Edits to a helical minibinder against a Mor family protein

Target sequence: MTEPPPDADASATDNLPASVRELIALIGLAPTLALVNVWGGQILHVPTGDNPNSKARRRLVAVIGDSATEALIWNYPGAKLTIARCVAAMRDERDRRIIAAYGAGTPVAQLVADHQLTDRRIRTIIKRSPGDSVAGLAPGQARQLALFEA

Starting binder sequence: PISRRMMEMRIPLFNIARREVAAIRRRLRSGSGRSRRERRRDAAMLRGLRRSLARELRENPPWRRILEAEARQ

Here is the predicted structure of the unmutated complex.
Amino acid sequence: MTEPPPDADASATDNLPASVRELIALIGLAPTLALVNVWGGQILHVPTGDNPNSKARRRLVAVIGDSATEALIWNYPGAKLTIARCVAAMRDERDRRIIAAYGAGTPVAQLVADHQLTDRRIRTIIKRSPGDSVAGLAPGQARQLALFEA
Amino acid sequence: PISRRMMEMRIPLFNIARREVAAIRRRLRSGSGRSRRERRRDAAMLRGLRRSLARELRENPPWRRILEAEARQ
Repeated sequence: MTEPPPDADASATDNLPASVRELIALIGLAPTLALVNVWGGQILHVPTGDNPNSKARRRLVAVIGDSATEALIWNYPGAKLTIARCVAAMRDERDRRIIAAYGAGTPVAQLVADHQLTDRRIRTIIKRSPGDSVAGLAPGQARQLALFEA
Repeated sequence: PISRRMMEMRIPLFNIARREVAAIRRRLRSGSGRSRRERRRDAAMLRGLRRSLARELRENPPWRRILEAEARQ
């Protein structure tokens, strides 16, 4: 059984992946961080809204606030949301920054110092950049000095 | 102002949202080949993300300096 991609649409009330992007759009950045810190890597059972005094609702309000809770209930009443891990999201963003810096010409030694990762770890991260590690230079993308384009 | 630790935890999420806004705008500009339902979802996502980013900048003025320092790297 394979897990579906994260662009899932709520056509049913079954388990739904809830990407960080989707949560930020729905409830805001600070409530998303709070949600991921408490439920990251877990399934959040969204209340149906039928019982405003439920313990589940009160707990959710305590973590993300009333407005964010109402937004979840309005959009996903009774749903089971698979919440992204905070550590995974931070790791993915760190890796993107490393790949971007490498593509902009930052030497690996500097990346090692900047991010406090081993040389091996940095090289593994940049190898996963399909545009940089495969082609060297992407057709139609001029990586020449930005001064020419200014 | 938020603490440095709180800011360090928020920066990755802020950047994820910023990149998604850019990606959605590109998809909406290109237009054709996407269903009306997909475009509505993208538009709703764009509105929500823009609202969330604007709120962060409004409520946390030091974000601009931190984002500028990040862009220099």

The target was a Mor transcription activator family protein from Candidatus Accumulibacter, possibly a single domain of it. The site was largely helical, with a nonpolar patch of Ile24, Ala25, Leu29, Leu33 and Met90 and the charged residues Arg21, Glu93 and Arg96. The 73-residue binder met it with its first two helices. All complexes here were modeled, so every outcome is a prediction rather than a measurement. Each variant was made from the best design so far, the current lead, and compared with it.

The first variant combined Glu56Gln and Glu70Ala. Binder Glu56 lay against target Leu29, while Glu70, in the third helix, had no lasting partner. The pair was predicted to be very harmful, and no reliable complex emerged. Both edits removed negative charge from an arginine-rich binder, but their effects could not be separated.

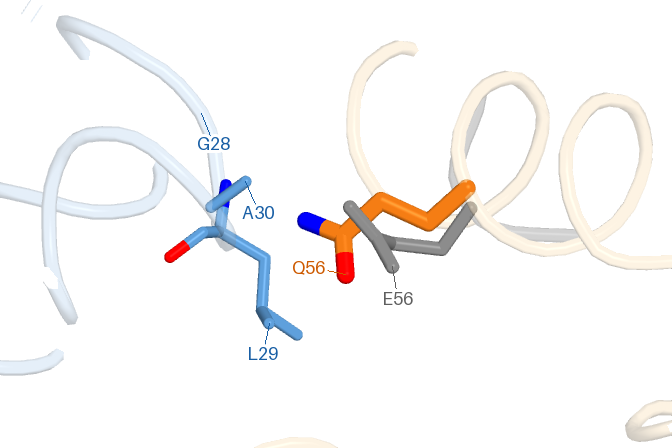
Glu56Gln near target Gly28, Leu29 and Ala30, with the old side chain gray, the new one orange and target residues blue. Here and below, any dashes link polar atoms that lie close in one sampled model; the text goes by what most predictions agree on, which may be fewer bonds.

Next came Asn15His, Arg37Glu, Met45Ile and Ser52Gly. Binder Asn15 touched target Glu93, Met45 covered Arg21, Glu22 and Ala25, and Ser52 hydrogen-bonded to the Ile24 backbone. Binder Arg37 was free. The calculation strongly disfavored the set, leaving the binder's position uncertain. Glycine cannot make that side-chain bond and tends to loosen helices, which may have contributed.

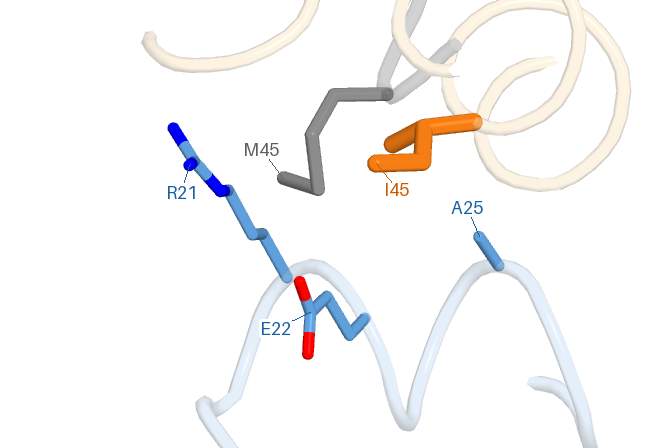
Met45Ile beside target Arg21, Glu22 and Ala25.

Glu20Asp and Glu70Asp shortened two acidic side chains. Binder Glu20 rested against target Arg21 and formed a salt bridge with it, whereas Glu70 had no partner. This was predicted to be harmful. Asp20 kept the bridge and Asp70 formed one with target Arg97, but the binder shifted, and its Ile16, Ala17 and Met45 lost contacts with target Arg21, Ile24 and Ala25, respectively. The contacts gained apparently did not repay that lost packing.

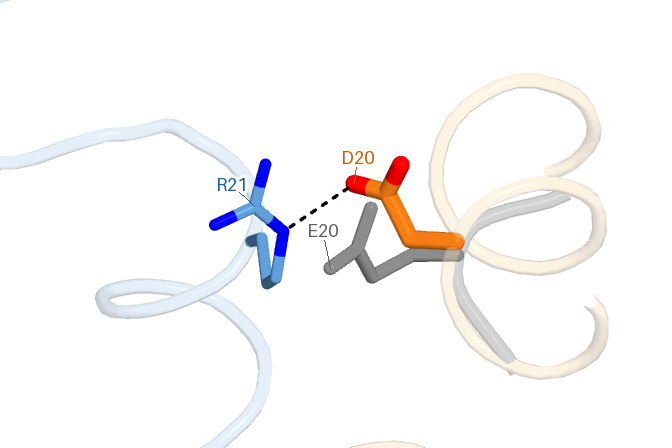
Glu20Asp beside target Arg21.

Arg10Lys, Ile16Thr, Glu56Leu and Gln73Met were tried together. Binder Arg10 and Glu56 both touched target Leu29, Ile16 touched Arg21, and Gln73 lay off the interface. The variant was strongly disfavored by the calculation and could not be placed reliably. Threonine is smaller and more polar than isoleucine, so poorer packing at position 16 was one possibility.

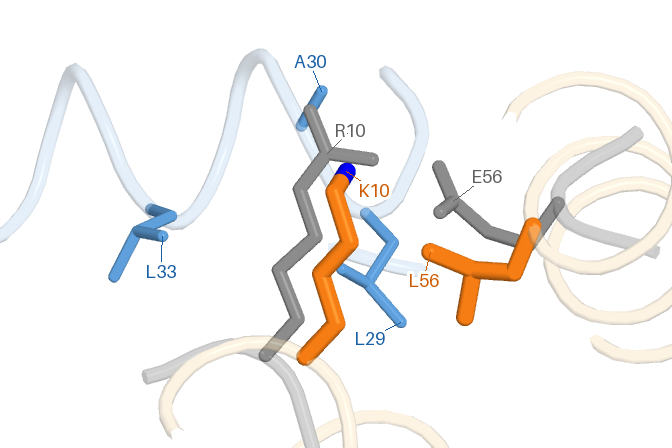
Arg10Lys and Glu56Leu near target Leu29, Ala30 and Leu33.

Another variant carried Arg19Ile, Arg41Asn, Glu56Leu and Glu70Lys. Binder Arg19 formed a salt bridge with target Glu93 while lying against the like-charged Arg96. Glu56 touched target Leu29, and Arg41 and Glu70 were unengaged. The edits were predicted to be very harmful, with no dependable complex. Isoleucine cannot form a salt bridge, but nothing singled it out as the cause.

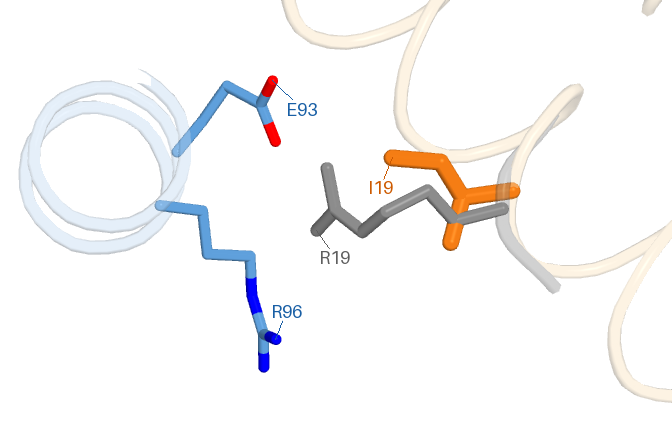
Arg19Ile near target Glu93 and Arg96.

Leu49Met and Arg55Phe changed the second helix, where binder Leu49 sat against target Ile24 and Ala25, and Arg55 grazed Ile27 and Gly28. The calculation disfavored the pair. Met49 kept leucine's partners and reached target Arg21, while Phe55 found no partner. Binder Ile16 and Met45 lost Arg21, and Arg10 lost Leu29. The longer methionine may have displaced its neighbors from Arg21.

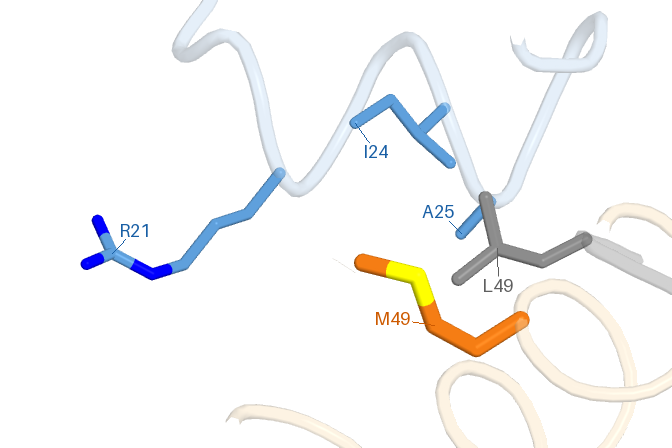
Leu49Met beside target Arg21, Ile24 and Ala25.

Glu8Asp, at a binder position with no partner, was paired with Arg19His, at the residue lying between target Glu93 and Arg96. The pair was predicted to be harmless, though no improvement, and the current lead stayed. The binder shifted, and neither new residue held the target. The Arg19 salt bridge thus seemed dispensable, perhaps because repulsion from Arg96 had offset it.

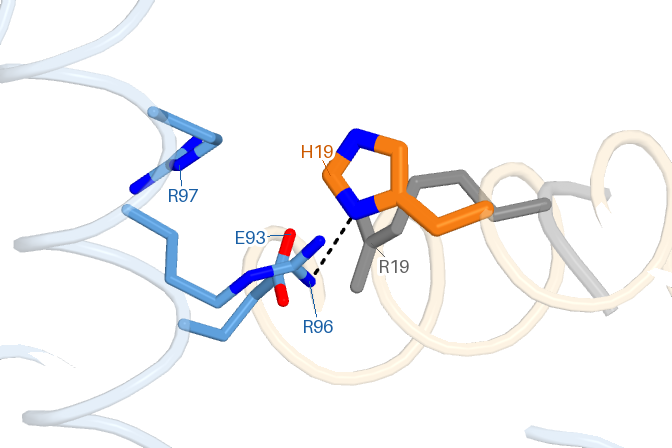
Arg19His near target Glu93, Arg96 and Arg97.

Glu8Leu, Leu13Phe, Leu49Tyr and Glu70Ile followed. Binder Leu13 nestled among target Ile24, Leu29 and Leu33, Leu49 met Ile24 and Ala25, and both glutamates were free. The calculation strongly disfavored this variant and settled on no clear arrangement. Aromatic rings may have been too bulky where the leucines had fitted.

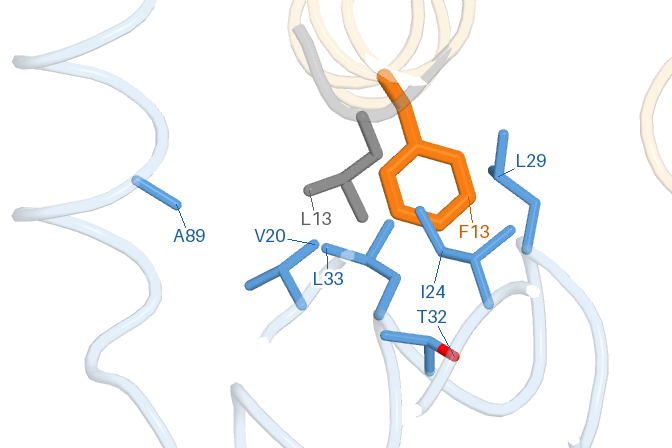
Leu13Phe among target Val20, Ile24, Leu29, Thr32, Leu33 and Ala89.

Ile16Arg, Met45Tyr, Ser52Phe and Glu56Lys all altered interface positions. Binder Ile16 and Met45 touched target Arg21, Ser52 bonded to the Ile24 backbone, and Glu56 touched Leu29. Together they were predicted to be very harmful, and no credible complex formed. Positive charge beside Arg21 and a large ring close to the target backbone were both plausible liabilities.

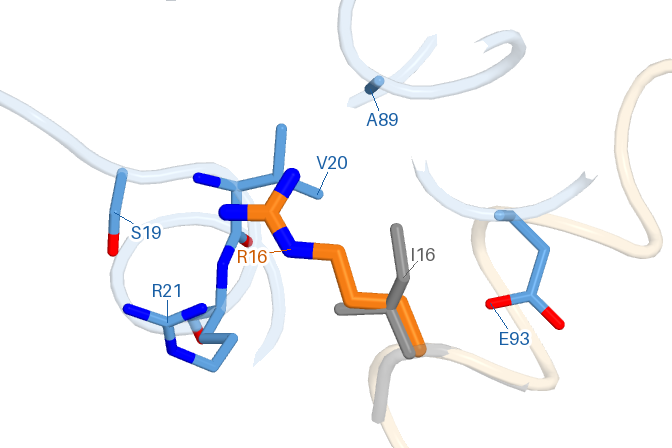
Ile16Arg near target Ser19, Val20, Arg21, Ala89 and Glu93.

The next set was Arg10Phe, Glu20Trp, Arg37His and Gly48Asp. Binder Arg10 touched target Leu29, Glu20 paired with Arg21, Gly48 brushed Ile24 and Ala25, and Arg37 was free. It was heavily disfavored by the calculation, with the placement unresolved. Losing the salt bridge, or pushing an aspartate toward the nonpolar patch, could have been responsible.

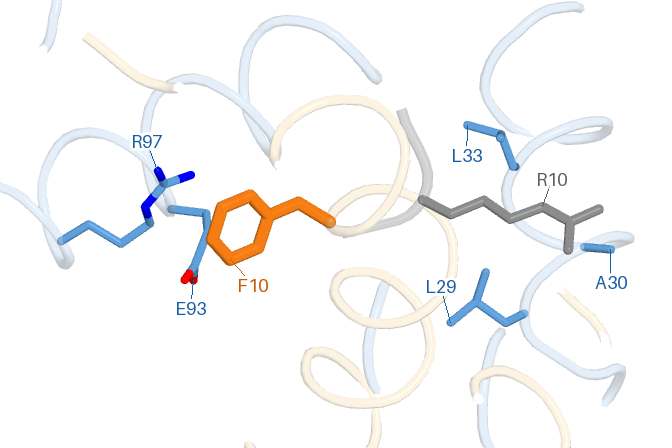
Arg10Phe with target Leu29, Ala30, Leu33, Glu93 and Arg97.

Arg10Lys and Glu20Leu changed the binder residues touching target Leu29 and Arg21, respectively. The calculation came out strongly against them and gave no trustworthy complex. Lysine preserved the charge at position 10, whereas leucine could not pair with Arg21. That made position 20 the likelier culprit, although Arg10Lys was not tested alone.

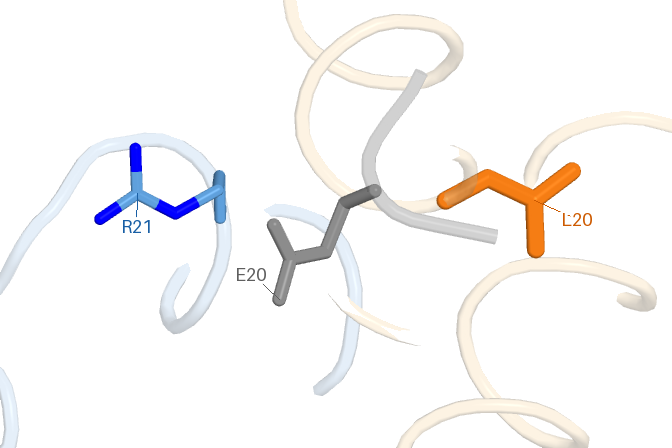
Glu20Leu beside target Arg21.

Met9Pro, Leu13Val, Glu20Tyr and Arg51Phe came as a group. Binder Met9 touched target Leu33, Leu13 sat in the nonpolar patch, Glu20 paired with Arg21, and Arg51 skimmed Ala25. The group was predicted to be very harmful, and its position was indeterminate. Proline can disrupt a helix, valine has less reach than leucine, and tyrosine lacks glutamate's charge, so several explanations were open.

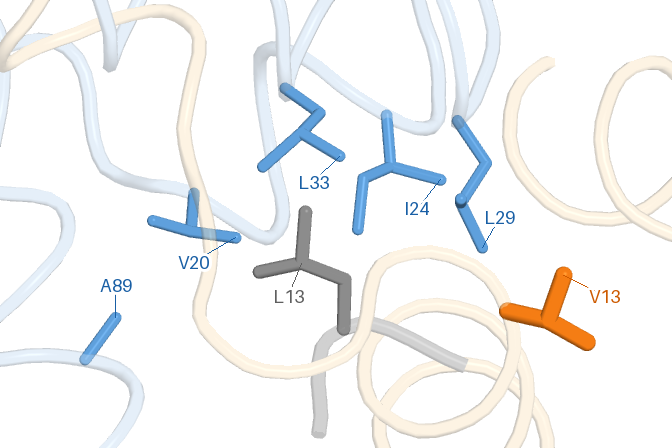
Leu13Val among target Val20, Ile24, Leu29, Leu33 and Ala89.

Met9Leu, Pro12Tyr, Arg19His and Ser52Ala were combined next. Binder Met9 touched target Leu33, Pro12 met Met90 and Glu93, Arg19 bridged to Glu93, and Ser52 bonded to the Ile24 backbone. The variant was predicted to be helpful and became the current lead, carrying all four edits forward.

The binder shifted. Its Leu9 reached target Leu33, Val36 and Met90, Tyr12 covered Cys86, Ala89 and Met90, and Ala52 fitted against Ile24 and Gly28, while His19 had no partner. Binder Met6 gained target Leu33 and Asn37, and Arg4 bonded to the Asp114 backbone, though Arg10 left Leu29. Broader nonpolar packing probably explained the gain, perhaps aided by removing a helical proline, but no edit was isolated.

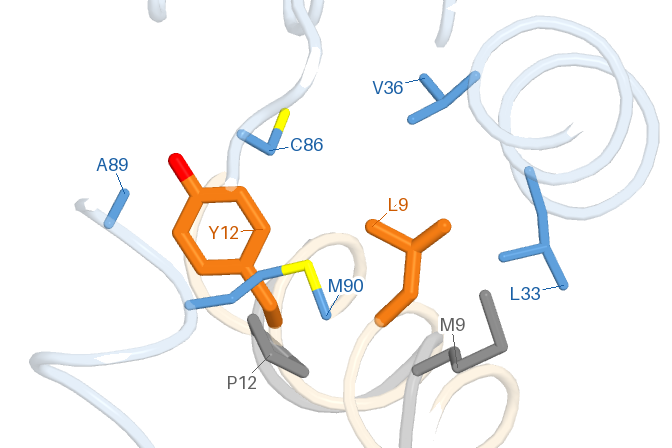
Met9Leu and Pro12Tyr beside target Leu33, Val36, Cys86, Ala89 and Met90.

Asn15Asp, Leu49Tyr, Glu56Gln and Gln73Asn were made on this lead. Binder Asn15 now hydrogen-bonded to target Glu93, Leu49 met Ile24 and Ala25, Glu56 touched Leu29, and Gln73 was free. The calculation strongly disfavored them. In a shifted complex, Asp15 bonded to target Gln141 instead, Tyr49 added a bond to the Arg21 backbone, and Gln56 kept Leu29. Binder Leu13 lost target Leu29, and Ala17 lost Ile24. Repulsion between Asp15 and Glu93, or the bulk of Tyr49, may have unseated the first helix.

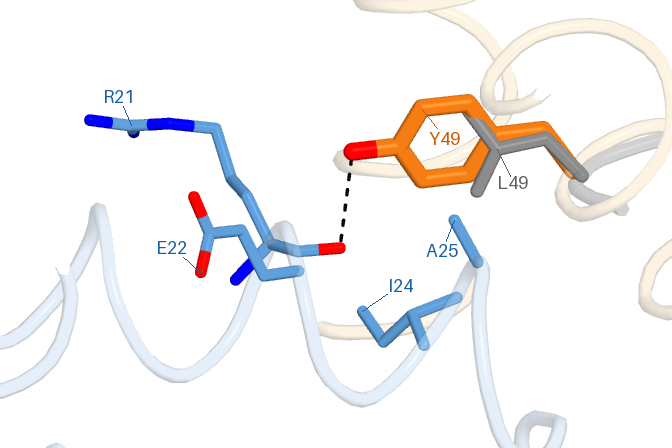
Leu49Tyr beside target Arg21, Glu22, Ile24 and Ala25.

Leu13Asn and Asn15Ile exchanged polar and nonpolar character. Binder Leu13 was surrounded by target Ile24, Leu29, Thr32 and Leu33, and Asn15 bonded to Glu93. The exchange was predicted to be very harmful, leaving no convincing complex. Each new side chain seemed ill matched, with an amide facing the nonpolar patch and a hydrocarbon facing a charge.

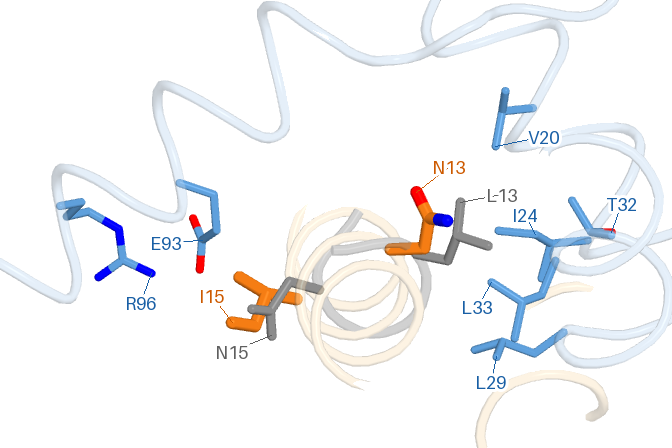
Leu13Asn and Asn15Ile near target Val20, Ile24, Leu29, Thr32, Leu33, Glu93 and Arg96.

Asn15Arg was paired with Glu70Ala. Binder Asn15 bonded to target Glu93, and in this lead Glu70 bridged to Arg96 while lying near the like-charged Glu93. The calculation favored the pair, and both edits entered the current lead. Arg15 formed a salt bridge with Glu93 and lay against target Arg97 despite their shared charge, while Ala70 had no partner. The binder shifted, losing its Arg4 bond to target Asp114 and its Glu8 bridge to Arg97. Better charge matching around Glu93 was the likely benefit. Glu70Ala had also been in the strongly disfavored first variant, so its effect probably depended on context or was outweighed there.

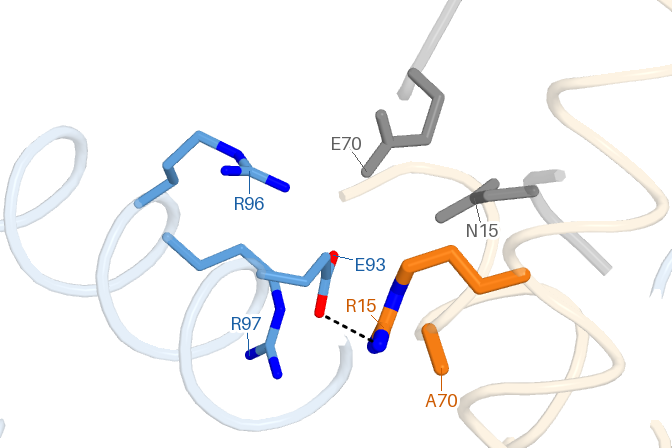
Asn15Arg and Glu70Ala near target Glu93, Arg96 and Arg97.

Ile16Gln, Glu20Gln, Arg41Asn and Ala52Thr followed. Binder Ile16 now touched target Val20, Glu20 paired with Arg21, Arg41 grazed Glu3, and Ala52 sat against Ile24 and Gly28. These edits were predicted to be very harmful, and the binder had no well-defined placement. Neutralizing position 20 again was suspect, as were a polar residue beside Val20 and a branched one in alanine's small space.

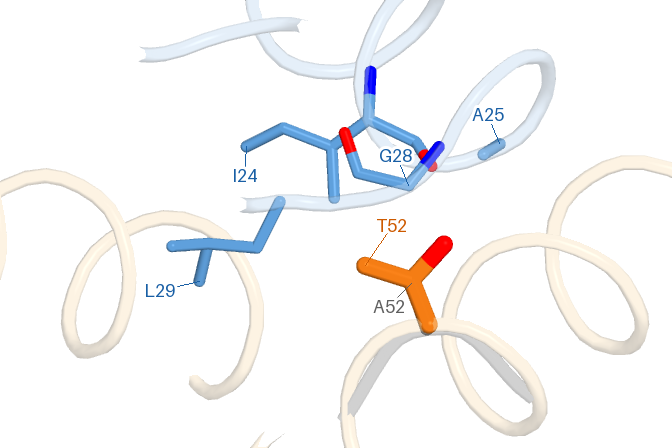
Ala52Thr beside target Ile24, Ala25, Gly28 and Leu29.

Arg10Phe, Tyr12Leu, Arg15Ser and Arg25Glu all lay in the first helix. Binder Arg10 now touched target Leu33, Tyr12 spanned Cys86, Ala89, Met90 and Glu93, Arg15 bridged to Glu93, and Arg25 was free. The set was disfavored by the calculation. The binder shifted and Phe10 added target Leu29, but Leu12 fell short of Cys86, and Ser15 and Glu25 had no partners. The lost ring and salt bridge probably outweighed the added contact.

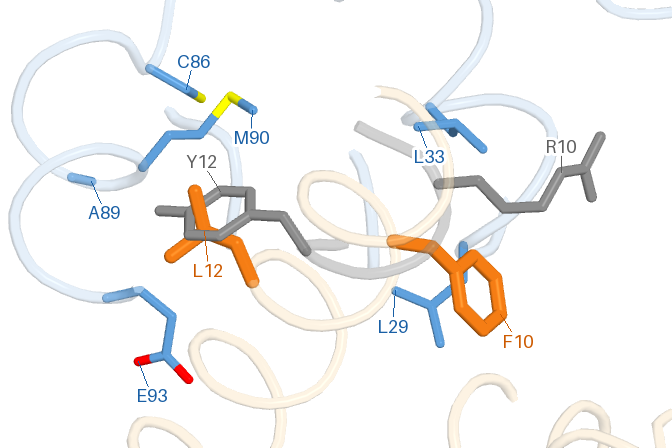
Tyr12Leu and Arg10Phe near target Leu29, Leu33, Cys86, Ala89, Met90 and Glu93.

Leu9Met and Phe14Met replaced two nonpolar binder residues. Leu9 touched target Leu33, Val36, Cys86 and Met90, and Phe14 lay against Leu29. The pair was predicted to be harmful. Met9 lost only Cys86 and Met14 kept Leu29, while binder Ile16 lost target Val20. Flexible methionines may have fitted less snugly than leucine and a rigid ring.

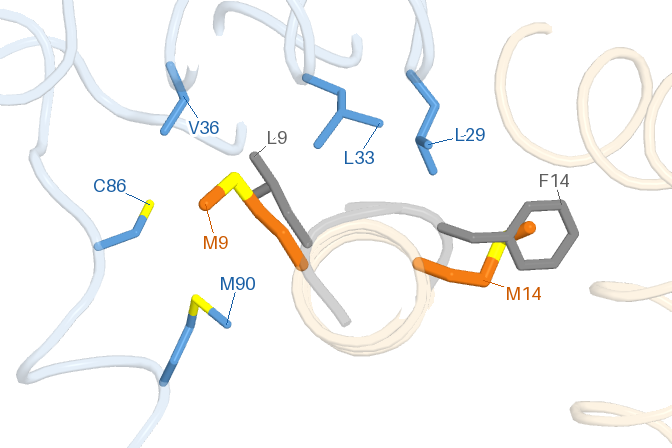
Leu9Met and Phe14Met near target Leu29, Leu33, Val36, Cys86 and Met90.

The best design overall carried Met9Leu, Pro12Tyr, Asn15Arg, Arg19His, Ser52Ala and Glu70Ala. It was favored over the start, and its interface was modeled with confidence.

Final binder sequence: PISRRMMELRIYLFRIARHEVAAIRRRLRSGSGRSRRERRRDAAMLRGLRRALARELRENPPWRRILEAAARQ

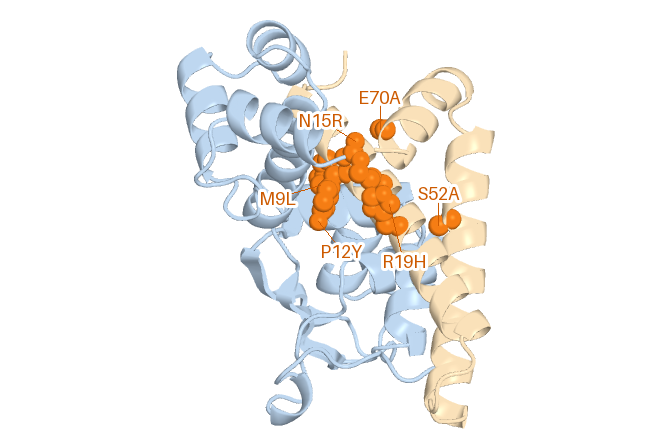
The final complex, with the target pale blue, the binder pale orange and side chains that differ from the start as orange spheres.

The predictions favored a nonpolar center with matched charges at its edges, although grouped edits left individual preferences uncertain. Binder Leu13 filled the patch formed by target Ile24, Leu29, Thr32 and Leu33, flanked by Phe14, Ile16 and Ala17. Leucine at binder position 9 and tyrosine at 12 extended the packing toward target Cys86 and Met90. On the second helix, Met45, Leu49 and a small Ala52 suited the target surface from Arg21 to Gly28. At the edges, the calculation favored glutamate at binder position 20 for target Arg21 and arginine at 15 for target Glu93, while position 19 needed no salt bridge.

The changes to avoid, judging by the disfavored variants, were replacing Leu13 or Glu20, making position 16 polar, putting an acid at 15, and enlarging 49 or 52. Variants that replaced Glu56, beside target Leu29, were all disfavored too, though the contacts did not explain why. New contacts were not enough in these models when they came at the cost of the central packing.